# Fitting a nanobody to a Microviridae DNA binding protein

The target, a DNA binding protein from an unclassified member of the Microviridae, poses a problem of mixed chemistry. Its site combines oily side chains with acidic and basic ones, spread across strands, helices and loops. A binder has to cover nonpolar surface without stranding polar groups away from water. Everything said here about binding comes from computed structures, not from measurements.

Target sequence, possibly one domain of the protein: MLFTVFSIYDSAIQTWMPPLYGRNKGEMLRNFADAVSDPGSKLAKHPGDFALFELGTWDDDKNIFDLHKAPIRLCMAIDFVKTPPAAGARGLGTGPQERSEATGASSGTK

Starting nanobody: QVQLVETGGGLVQPGGSLRLSCTASGFNIIFYDATWYRQAPGKQRELVAVIMADNGSTNYTDSVRGRFTISRDNTKNMVYLQMNSLKPEDTAVYYCNVGTFPSWGQGTQVTVSS

Here is the predicted structure of the unmutated complex.
Amino acid sequence: MLFTVFSIYDSAIQTWMPPLYGRNKGEMLRNFADAVSDPGSKLAKHPGDFALFELGTWDDDKNIFDLHKAPIRLCMAIDFVKTPPAAGARGLGTGPQERSEATGASSGTK
Amino acid sequence: QVQLVETGGGLVQPGGSLRLSCTASGFNIIFYDATWYRQAPGKQRELVAVIMADNGSTNYTDSVRGRFTISRDNTKNMVYLQMNSLKPEDTAVYYCNVGTFPSWGQGTQVTVSS
Repeated sequence: MLFTVFSIYDSAIQTWMPPLYGRNKGEMLRNFADAVSDPGSKLAKHPGDFALFELGTWDDDKNIFDLHKAPIRLCMAIDFVKTPPAAGARGLGTGPQERSEATGASSGTK
Repeated sequence: QVQLVETGGGLVQPGGSLRLSCTASGFNIIFYDATWYRQAPGKQRELVAVIMADNGSTNYTDSVRGRFTISRDNTKNMVYLQMNSLKPEDTAVYYCNVGTFPSWGQGTQVTVSS
């Protein structure tokens, strides 16, 4: 079975995140967009810093990687934000929070 | 959405230790704030610990502060709860979650009995 290999680049710390393996690109793009929509994700908090790349394929029957000559950028997190954040807004409001009473949980969903 | 499975629960004596694991699939857990909750029989589900995605800051409910440690391993796509100095009142089903869209799995049972 062929898997597509993805990675996310974090430009704020100039680091590639651990690779992800997916069976199709559309599903990965949906998962990435869902993360941008979740206020509890760093993609939502810092959408200017993250880009999703396709690295190549992995065959799990043969244990063979077929990698692109260079990573292919698929999208930026900011591409999924309906109202882009104001300049200089990243990272500053994310100090420690206490979550008493499970706020953000509704009865029957947690 | 990230799919989560909790493991590592068990029966342990008071003063003992356990490490709970939360394994994620579908997407990187590193991008989400991660939270441990617990629910004892007949009680409401309560927040235990949180780790913030963007700066790694942690916070704990008062009853576990200094005894429990939340952490994550980005290479394994896992979140942990290290529980030390366990007490009978820590007996509960423990659940992990990410972001603001919680989904509840089976959880993992922790039982602390003398």

Residues are numbered sequentially along each chain, not by an antibody scheme. Every swap is made in the binder, mostly in its binding loops, CDR1 to CDR3. Each round is compared with the working design, the best one so far.

## Round 1

What happens when asparagine 59 goes to aspartate in CDR2 and threonine 100 to arginine in CDR3?

Result: The pair is predicted to be very damaging, with no reliable binding position. Asn59 has no steady contact, but Thr100 hydrogen-bonds to the target's Asp38 and rests against its Pro39. Arginine complements that acid in charge but may be too long, although either swap could be responsible.

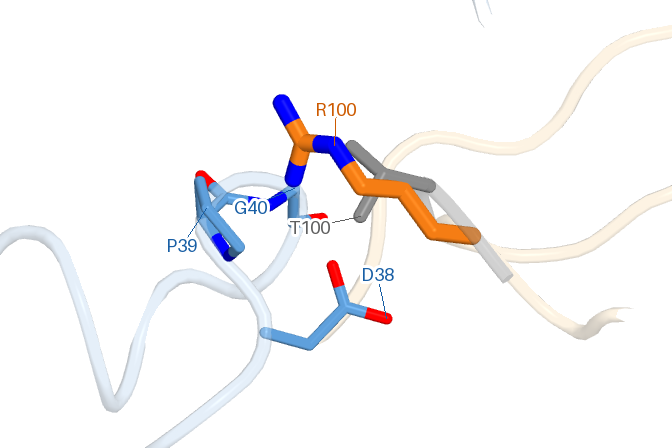
Threonine 100 to arginine, overlaid on the earlier pose near Asp38 and Pro39, with the old side chain gray, the new one orange and target residues blue. These views use one predicted model apiece and draw its polar contacts as dashes; the text follows the consensus of the predictions, so the two can differ.

## Round 2

How does the design respond to phenylalanine 31 to alanine in CDR1, with aspartate 54 to asparagine in CDR2?

Result: A much weaker binder is expected, and its placement becomes uncertain. Phe31 nestles among the target's Ile8, Met17, Lys42, Leu43 and Phe50, while Asp54 only grazes the target. Alanine would leave that largely oily space unfilled, a plausible cause that this pair cannot isolate.

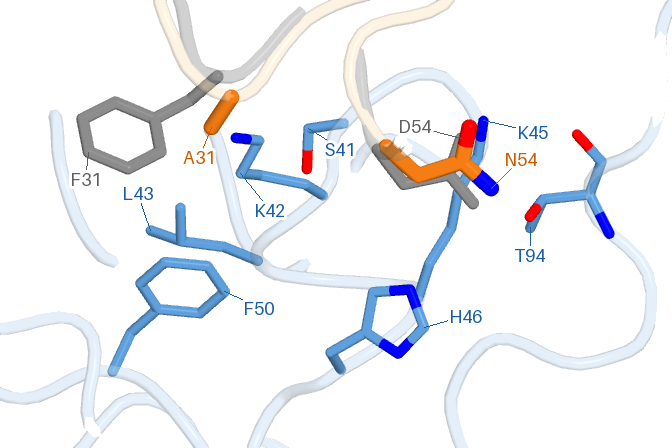
Phenylalanine 31 to alanine and aspartate 54 to asparagine, overlaid on the earlier pose near target Lys42, Leu43, Lys45 and Phe50.

## Round 3

What follows from asparagine 28 to leucine and tyrosine 32 to tryptophan, both in CDR1?

Result: The modelled interface deteriorates sharply, leaving no dependable arrangement. In the working design, Asn28 touches the target's Leu20, and Tyr32 lies against its Ala35, Asp38 and Ser41. Leucine seems a reasonable partner for leucine, while tryptophan might crowd the partly polar patch, but their effects cannot be separated.

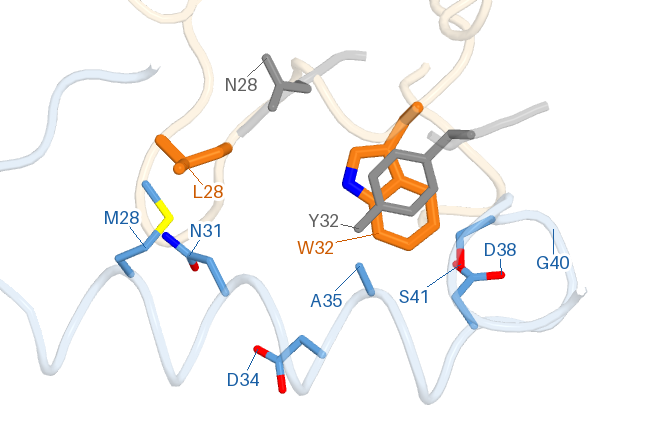
Tyrosine 32 to tryptophan and asparagine 28 to leucine, with target Met28, Ala35, Asp38 and Ser41.

## Round 4

What about methionine 52 to histidine and aspartate 54 to lysine, both in CDR2?

Result: The combination is predicted to be strongly deleterious, and no convincing complex forms. Both original residues brush the target's Lys45, and Asp54 also skims its Lys42 and His46. Such light contacts explain little, though a new lysine could be repelled by these basic neighbours.

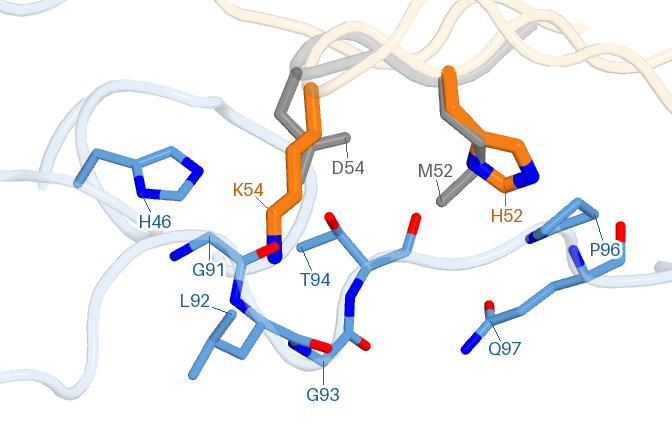
Aspartate 54 to lysine and methionine 52 to histidine, overlaid on the earlier pose near target His46, Leu92 and Thr94.

## Round 5

How do asparagine 59 to threonine in CDR2 and phenylalanine 101 to serine in CDR3 fare?

Result: The modelled interface improves, and both swaps enter the working design. Position 59 still has no steady partner, and Ser101 only grazes the target's Asp38, against which Phe101 lay. Elsewhere, the binder's Asn28 gains a hydrogen bond to the backbone of target Pro18, while its Phe27 leaves target Leu20. Serine may suit an acidic neighbour better, but the contacts do not clearly explain the gain.

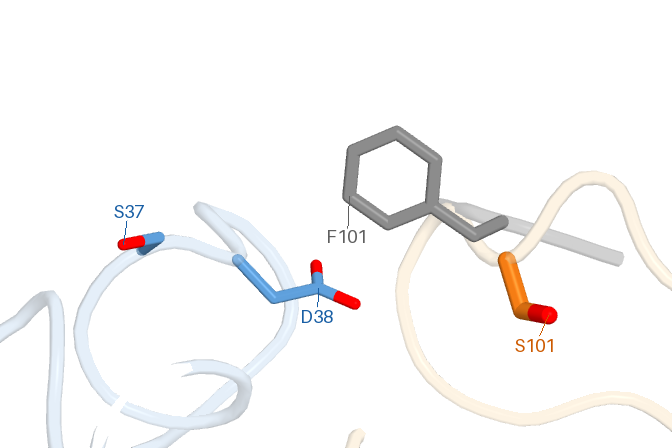
Phenylalanine 101 to serine beside target Ser37 and Asp38.

## Round 6

What comes of glycine 26 to methionine in CDR1 and glycine 99 to alanine in CDR3?

Result: Predicted binding is far weaker, with no settled position. Gly26 makes a backbone hydrogen bond to the target's Asn31, and Gly99 sits lightly against its Asp38 and Gly40. Both swaps add a side chain where there was none, and either might disturb the fit.

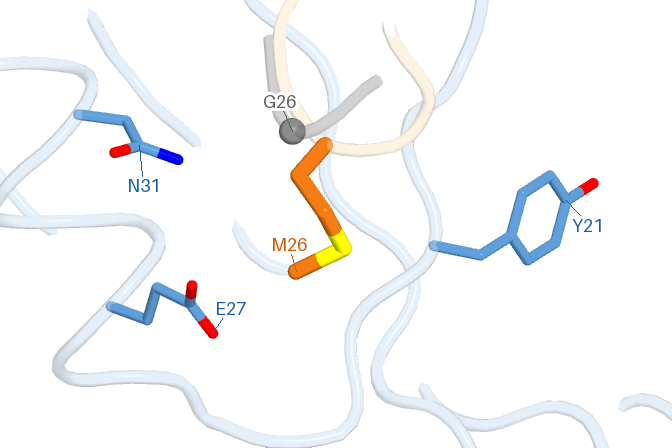
Glycine 26 to methionine, overlaid on the earlier pose near target Tyr21, Glu27 and Asn31.

## Round 7

What is the effect of aspartate 33 to glutamine in CDR1 with threonine 100 to alanine?

Result: These swaps are predicted to be highly damaging, and the docking becomes unreliable. Asp33 forms a salt bridge with the target's Lys45 and a backbone hydrogen bond with its Gly40. Glutamine lacks the charge, and alanine lacks the hydroxyl that Thr100 offers target Asp38. Either loss could matter.

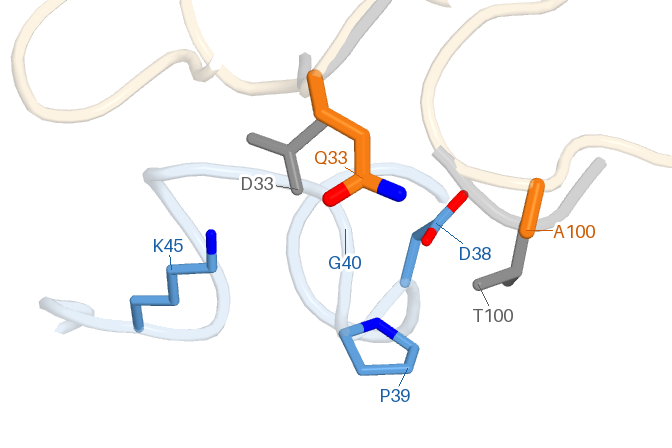
Aspartate 33 to glutamine and threonine 100 to alanine, overlaid on the earlier pose near target Asp38, Gly40 and Lys45.

## Round 8

How does CDR3 take glycine 99 to alanine together with serine 101 to proline?

Result: The model points to a much weaker binder that it cannot place with confidence. Both original residues make only glancing contact with the target's Asp38. Alanine and proline each restrict the backbone, so loop shape may be the issue.

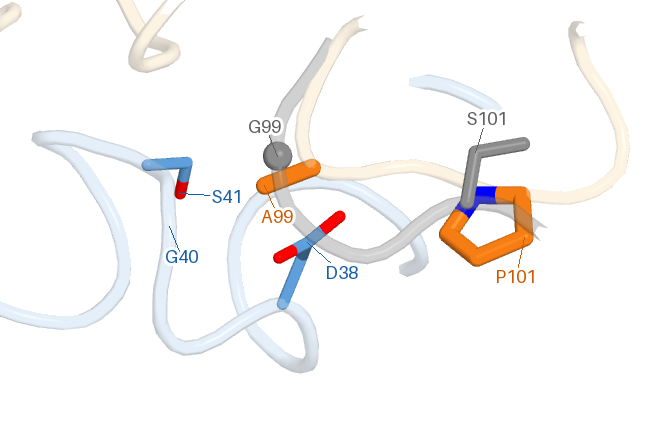
Glycine 99 to alanine and serine 101 to proline, overlaid on the earlier pose near target Asp38, Gly40 and Ser41.

## Round 9

What do asparagine 28 to phenylalanine and threonine 100 to tyrosine do together?

Result: The modelled interface deteriorates severely, and no trustworthy arrangement remains. Asn28 touches the target's Leu20 and bonds to its Pro18 backbone, a bond phenylalanine's ring cannot make. Tyrosine keeps a hydroxyl but holds it much farther out than Thr100, perhaps overshooting target Asp38. Neither swap can be blamed alone.

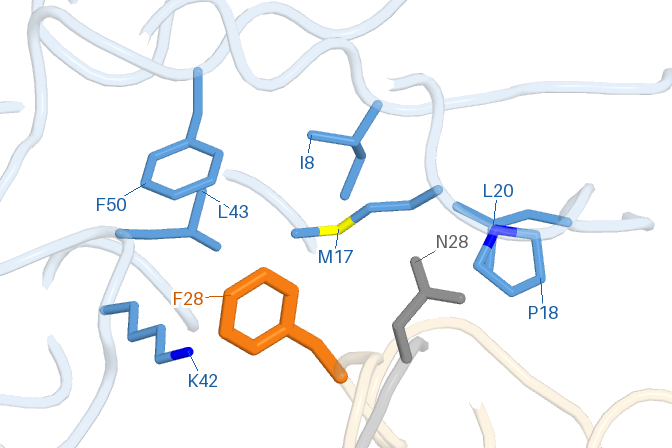
Asparagine 28 to phenylalanine, with target Ile8, Met17, Pro18 and Leu20.

## Round 10

What does phenylalanine 31 to lysine do by itself?

Result: This swap is predicted to be severely deleterious, leaving the binder without a clear position. Lysine would bring a positive charge among the target's Ile8, Met17, Leu43 and Phe50, next to its Lys42. Together with round 2, this suggests that the spot needs nonpolar bulk.

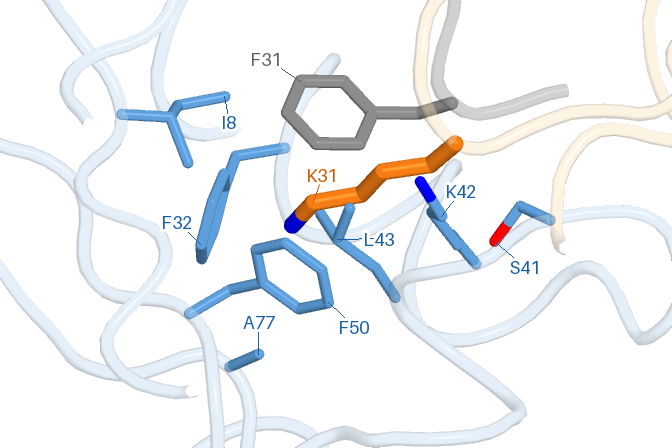
Phenylalanine 31 to lysine, overlaid on the earlier pose near target Ile8, Lys42, Leu43 and Phe50.

## Round 11

How does glycine 99 to histidine fare alone?

Result: A far weaker binder is expected, with no credible placement. Gly99 hardly touches the target's Asp38 and Gly40, so lost contacts are an unlikely cause. There may be no room for a ring, or the loop may need a bend that glycine makes easily.

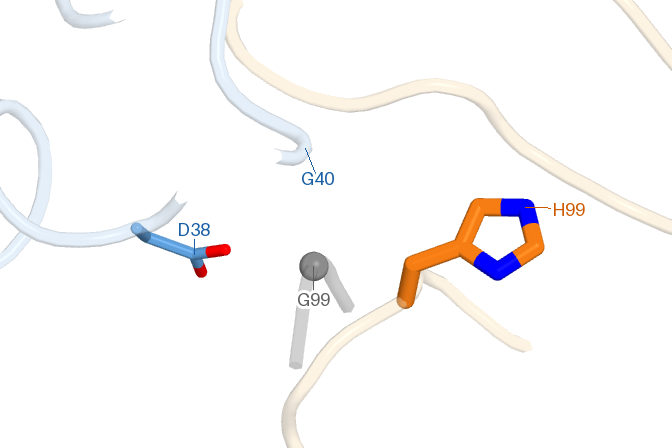
Glycine 99 to histidine beside target Asp38 and Gly40.

## Round 12

What happens with asparagine 28 to tryptophan?

Result: The swap is predicted to be highly advantageous and joins the working design. Trp28 keeps the contact with the target's Leu20 and the hydrogen bond to its Pro18 backbone. It also reaches the target's Phe6, Ser7, Ile8, Met17, Met28 and Leu52, while the binder's Phe27 loses touch with target Leu43.

Tryptophan probably suits this spot because it combines a broad nonpolar face with a ring NH that can donate a hydrogen bond. Leucine and phenylalanine lack that donor, though both were tried only alongside other swaps.

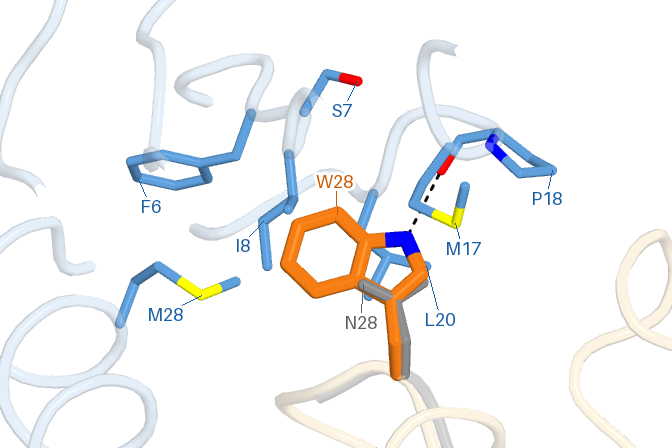
Asparagine 28 to tryptophan among target Phe6, Ile8, Met17, Pro18, Leu20 and Met28.

## Round 13

What follows from aspartate 33 to glutamine with glycine 99 to phenylalanine?

Result: The pair is predicted to be very damaging, and the complex becomes doubtful. Glutamine cannot keep the salt bridge to the target's Lys45, and phenylalanine puts a ring near its Asp38 and Gly40. Given round 11, the change at 99 might suffice.

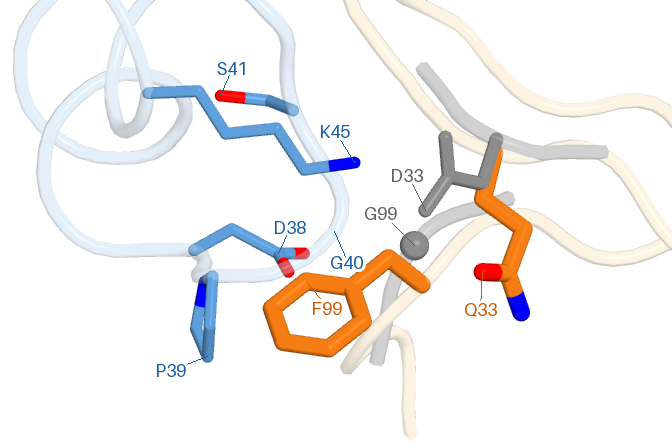
Glycine 99 to phenylalanine and aspartate 33 to glutamine, overlaid on the earlier pose near target Asp38, Gly40 and Lys45.

## Round 14

How does the design take glycine 99 to asparagine?

Result: The modelled interface deteriorates greatly, with no stable placement. Asparagine is modest in size, polar and comfortable in many turns, yet it cannot stand in for Gly99 beside the target's Asp38 and Gly40. Lack of space becomes a likelier explanation.

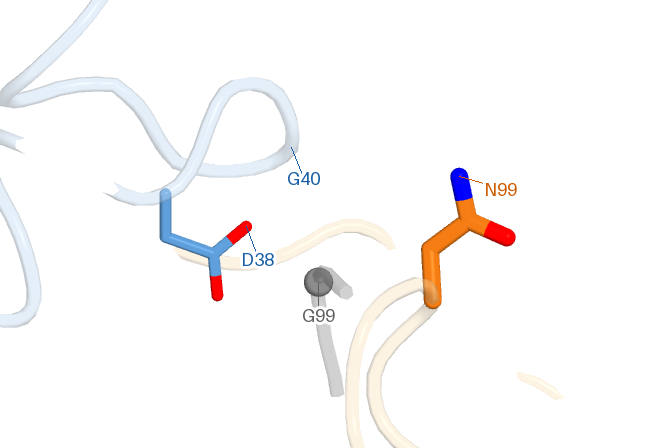
Glycine 99 to asparagine beside target Asp38 and Gly40.

## Round 15

What is the effect of aspartate 54 to tyrosine?

Result: Binding is expected to be much weaker, and the geometry is unresolved. In the current working design, Asp54 forms a salt bridge with the target's Lys45 and a hydrogen bond to its His46. Tyrosine removes the charge and adds bulk, and either could upset this polar edge.

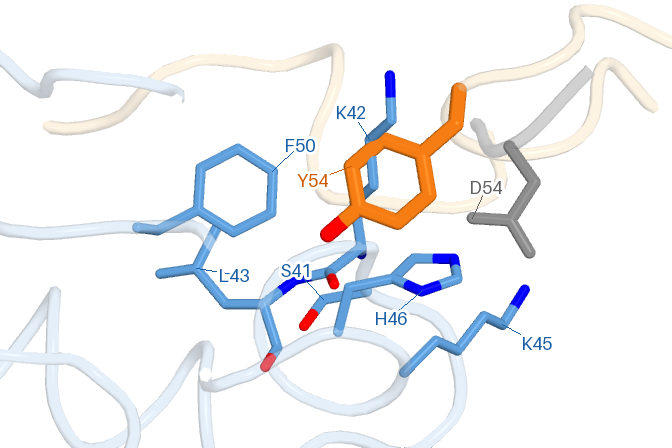
Aspartate 54 to tyrosine, overlaid on the earlier pose near target Lys42, Lys45 and His46.

## Round 16

What comes of aspartate 33 to asparagine with glycine 99 to asparagine?

Result: Together they are predicted to be strongly deleterious, yielding no reliable complex. Asn33 keeps aspartate's shape without the charge that pairs with the target's Lys45. Since Asn99 alone does similar harm in the model, this says little about position 33.

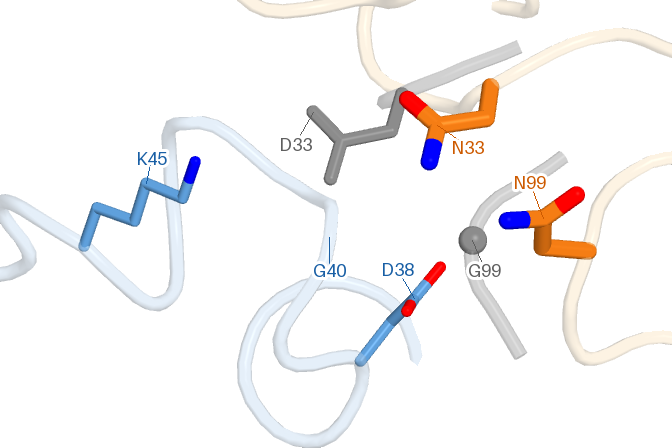
Aspartate 33 to asparagine and glycine 99 to asparagine near target Asp38, Gly40 and Lys45.

## Round 17

How does CDR1 respond to phenylalanine 27 to threonine and tryptophan 28 to valine?

Result: The modelled interface deteriorates badly, and the binder shifts. Phe27 lies against the target's Ile8, Met28, Asn31, Phe32 and Ala35, whereas Thr27 merely skims that Asn31. Val28 keeps only target Leu20 and Met28, losing the bond to Pro18.

The binder's Phe31 slides from target Lys42 and Phe50 toward Phe32 and Ala35, its Ile30 meets target Met17, and its Gly26 loses the bond to target Asn31. The smaller side chains apparently cannot fill the surface that held CDR1 in place.

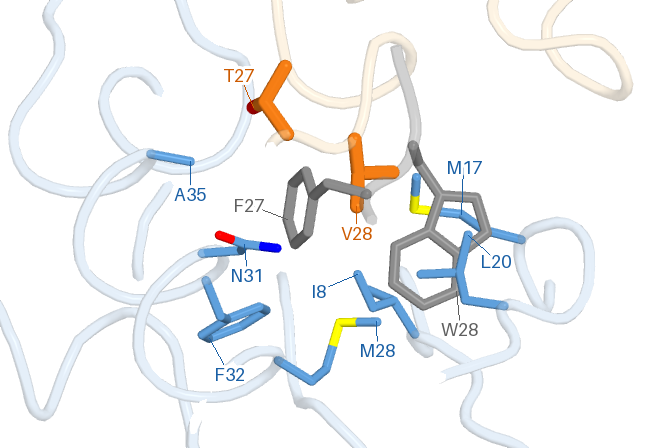
Tryptophan 28 to valine and phenylalanine 27 to threonine, with target Ile8, Leu20, Met28, Asn31 and Phe32.

## Round 18

What do glycine 26 to asparagine and aspartate 54 to serine do together?

Result: The pair is predicted to be beneficial, and both swaps are kept. Asn26 retains the backbone hydrogen bond to the target's Asn31 and adds a hydrogen bond to its Glu27. Ser54 gives up aspartate's bonds to target Lys45 and His46, only brushing Lys42 and Lys45.

The new bond may explain the gain, but neither swap is tested alone. Charge at 54 appears dispensable here, so size may have been tyrosine's problem in round 15.

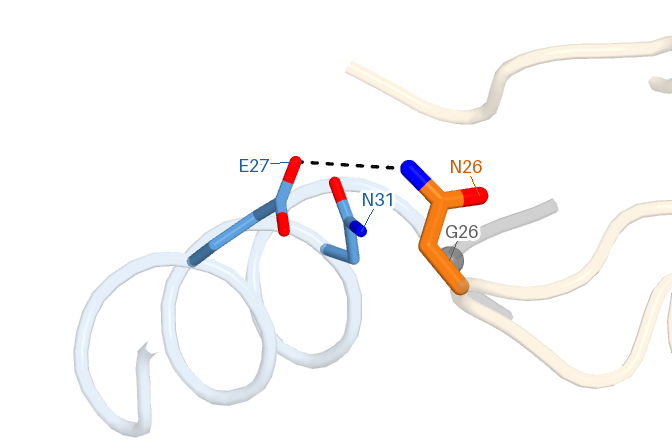
Glycine 26 to asparagine beside target Glu27 and Asn31.

## What this target wants from a binder

The best design overall comes from round 18 and carries Asn26, Trp28, Ser54, Thr59 and Ser101. It is expected to be a much stronger binder than the starting nanobody, and its interface is modelled with confidence.

Final sequence: QVQLVETGGGLVQPGGSLRLSCTASNFWIIFYDATWYRQAPGKQRELVAVIMASNGSTTYTDSVRGRFTISRDNTKNMVYLQMNSLKPEDTAVYYCNVGTSPSWGQGTQVTVSS

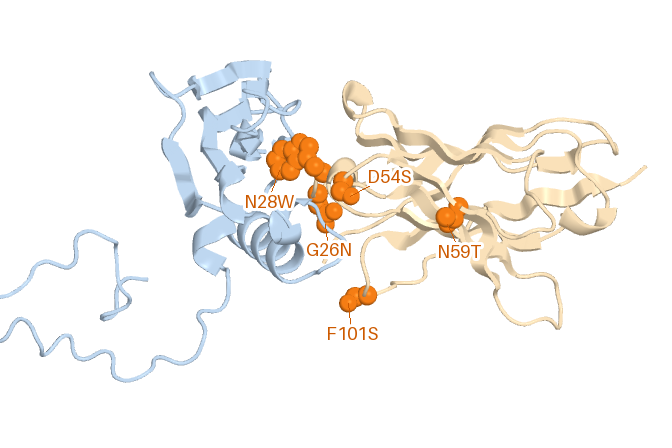
The final complex, with the target pale blue, the binder pale orange and side chains that differ from the start as orange spheres.

The predictions favor an aromatic core in CDR1. The binder's Phe27, Trp28 and Phe31 cover the nonpolar surface around target Ile8, with Trp28 also bonding to the backbone of target Pro18. Single swaps support Trp28 and Phe31 most directly.

Around this core, they favor mostly compact polar residues: Asn26 facing target Glu27 and Asn31, Thr100 facing target Asp38, and serine at 54. The binder's Tyr32 lies along target Ala35, Asp38 and Ser41. Its Asp33 keeps a backbone bond to target Gly40, although the salt bridge to Lys45 is absent from the final model. Evidence for these residues is less direct, because they come and go in paired swaps.

The predictions argue against shrinking the aromatic core, putting a positive charge at 31 or placing a bulky ring at 54. They also favor keeping glycine at 99, where every replacement tried belongs to a much poorer design despite how little that residue touches the target.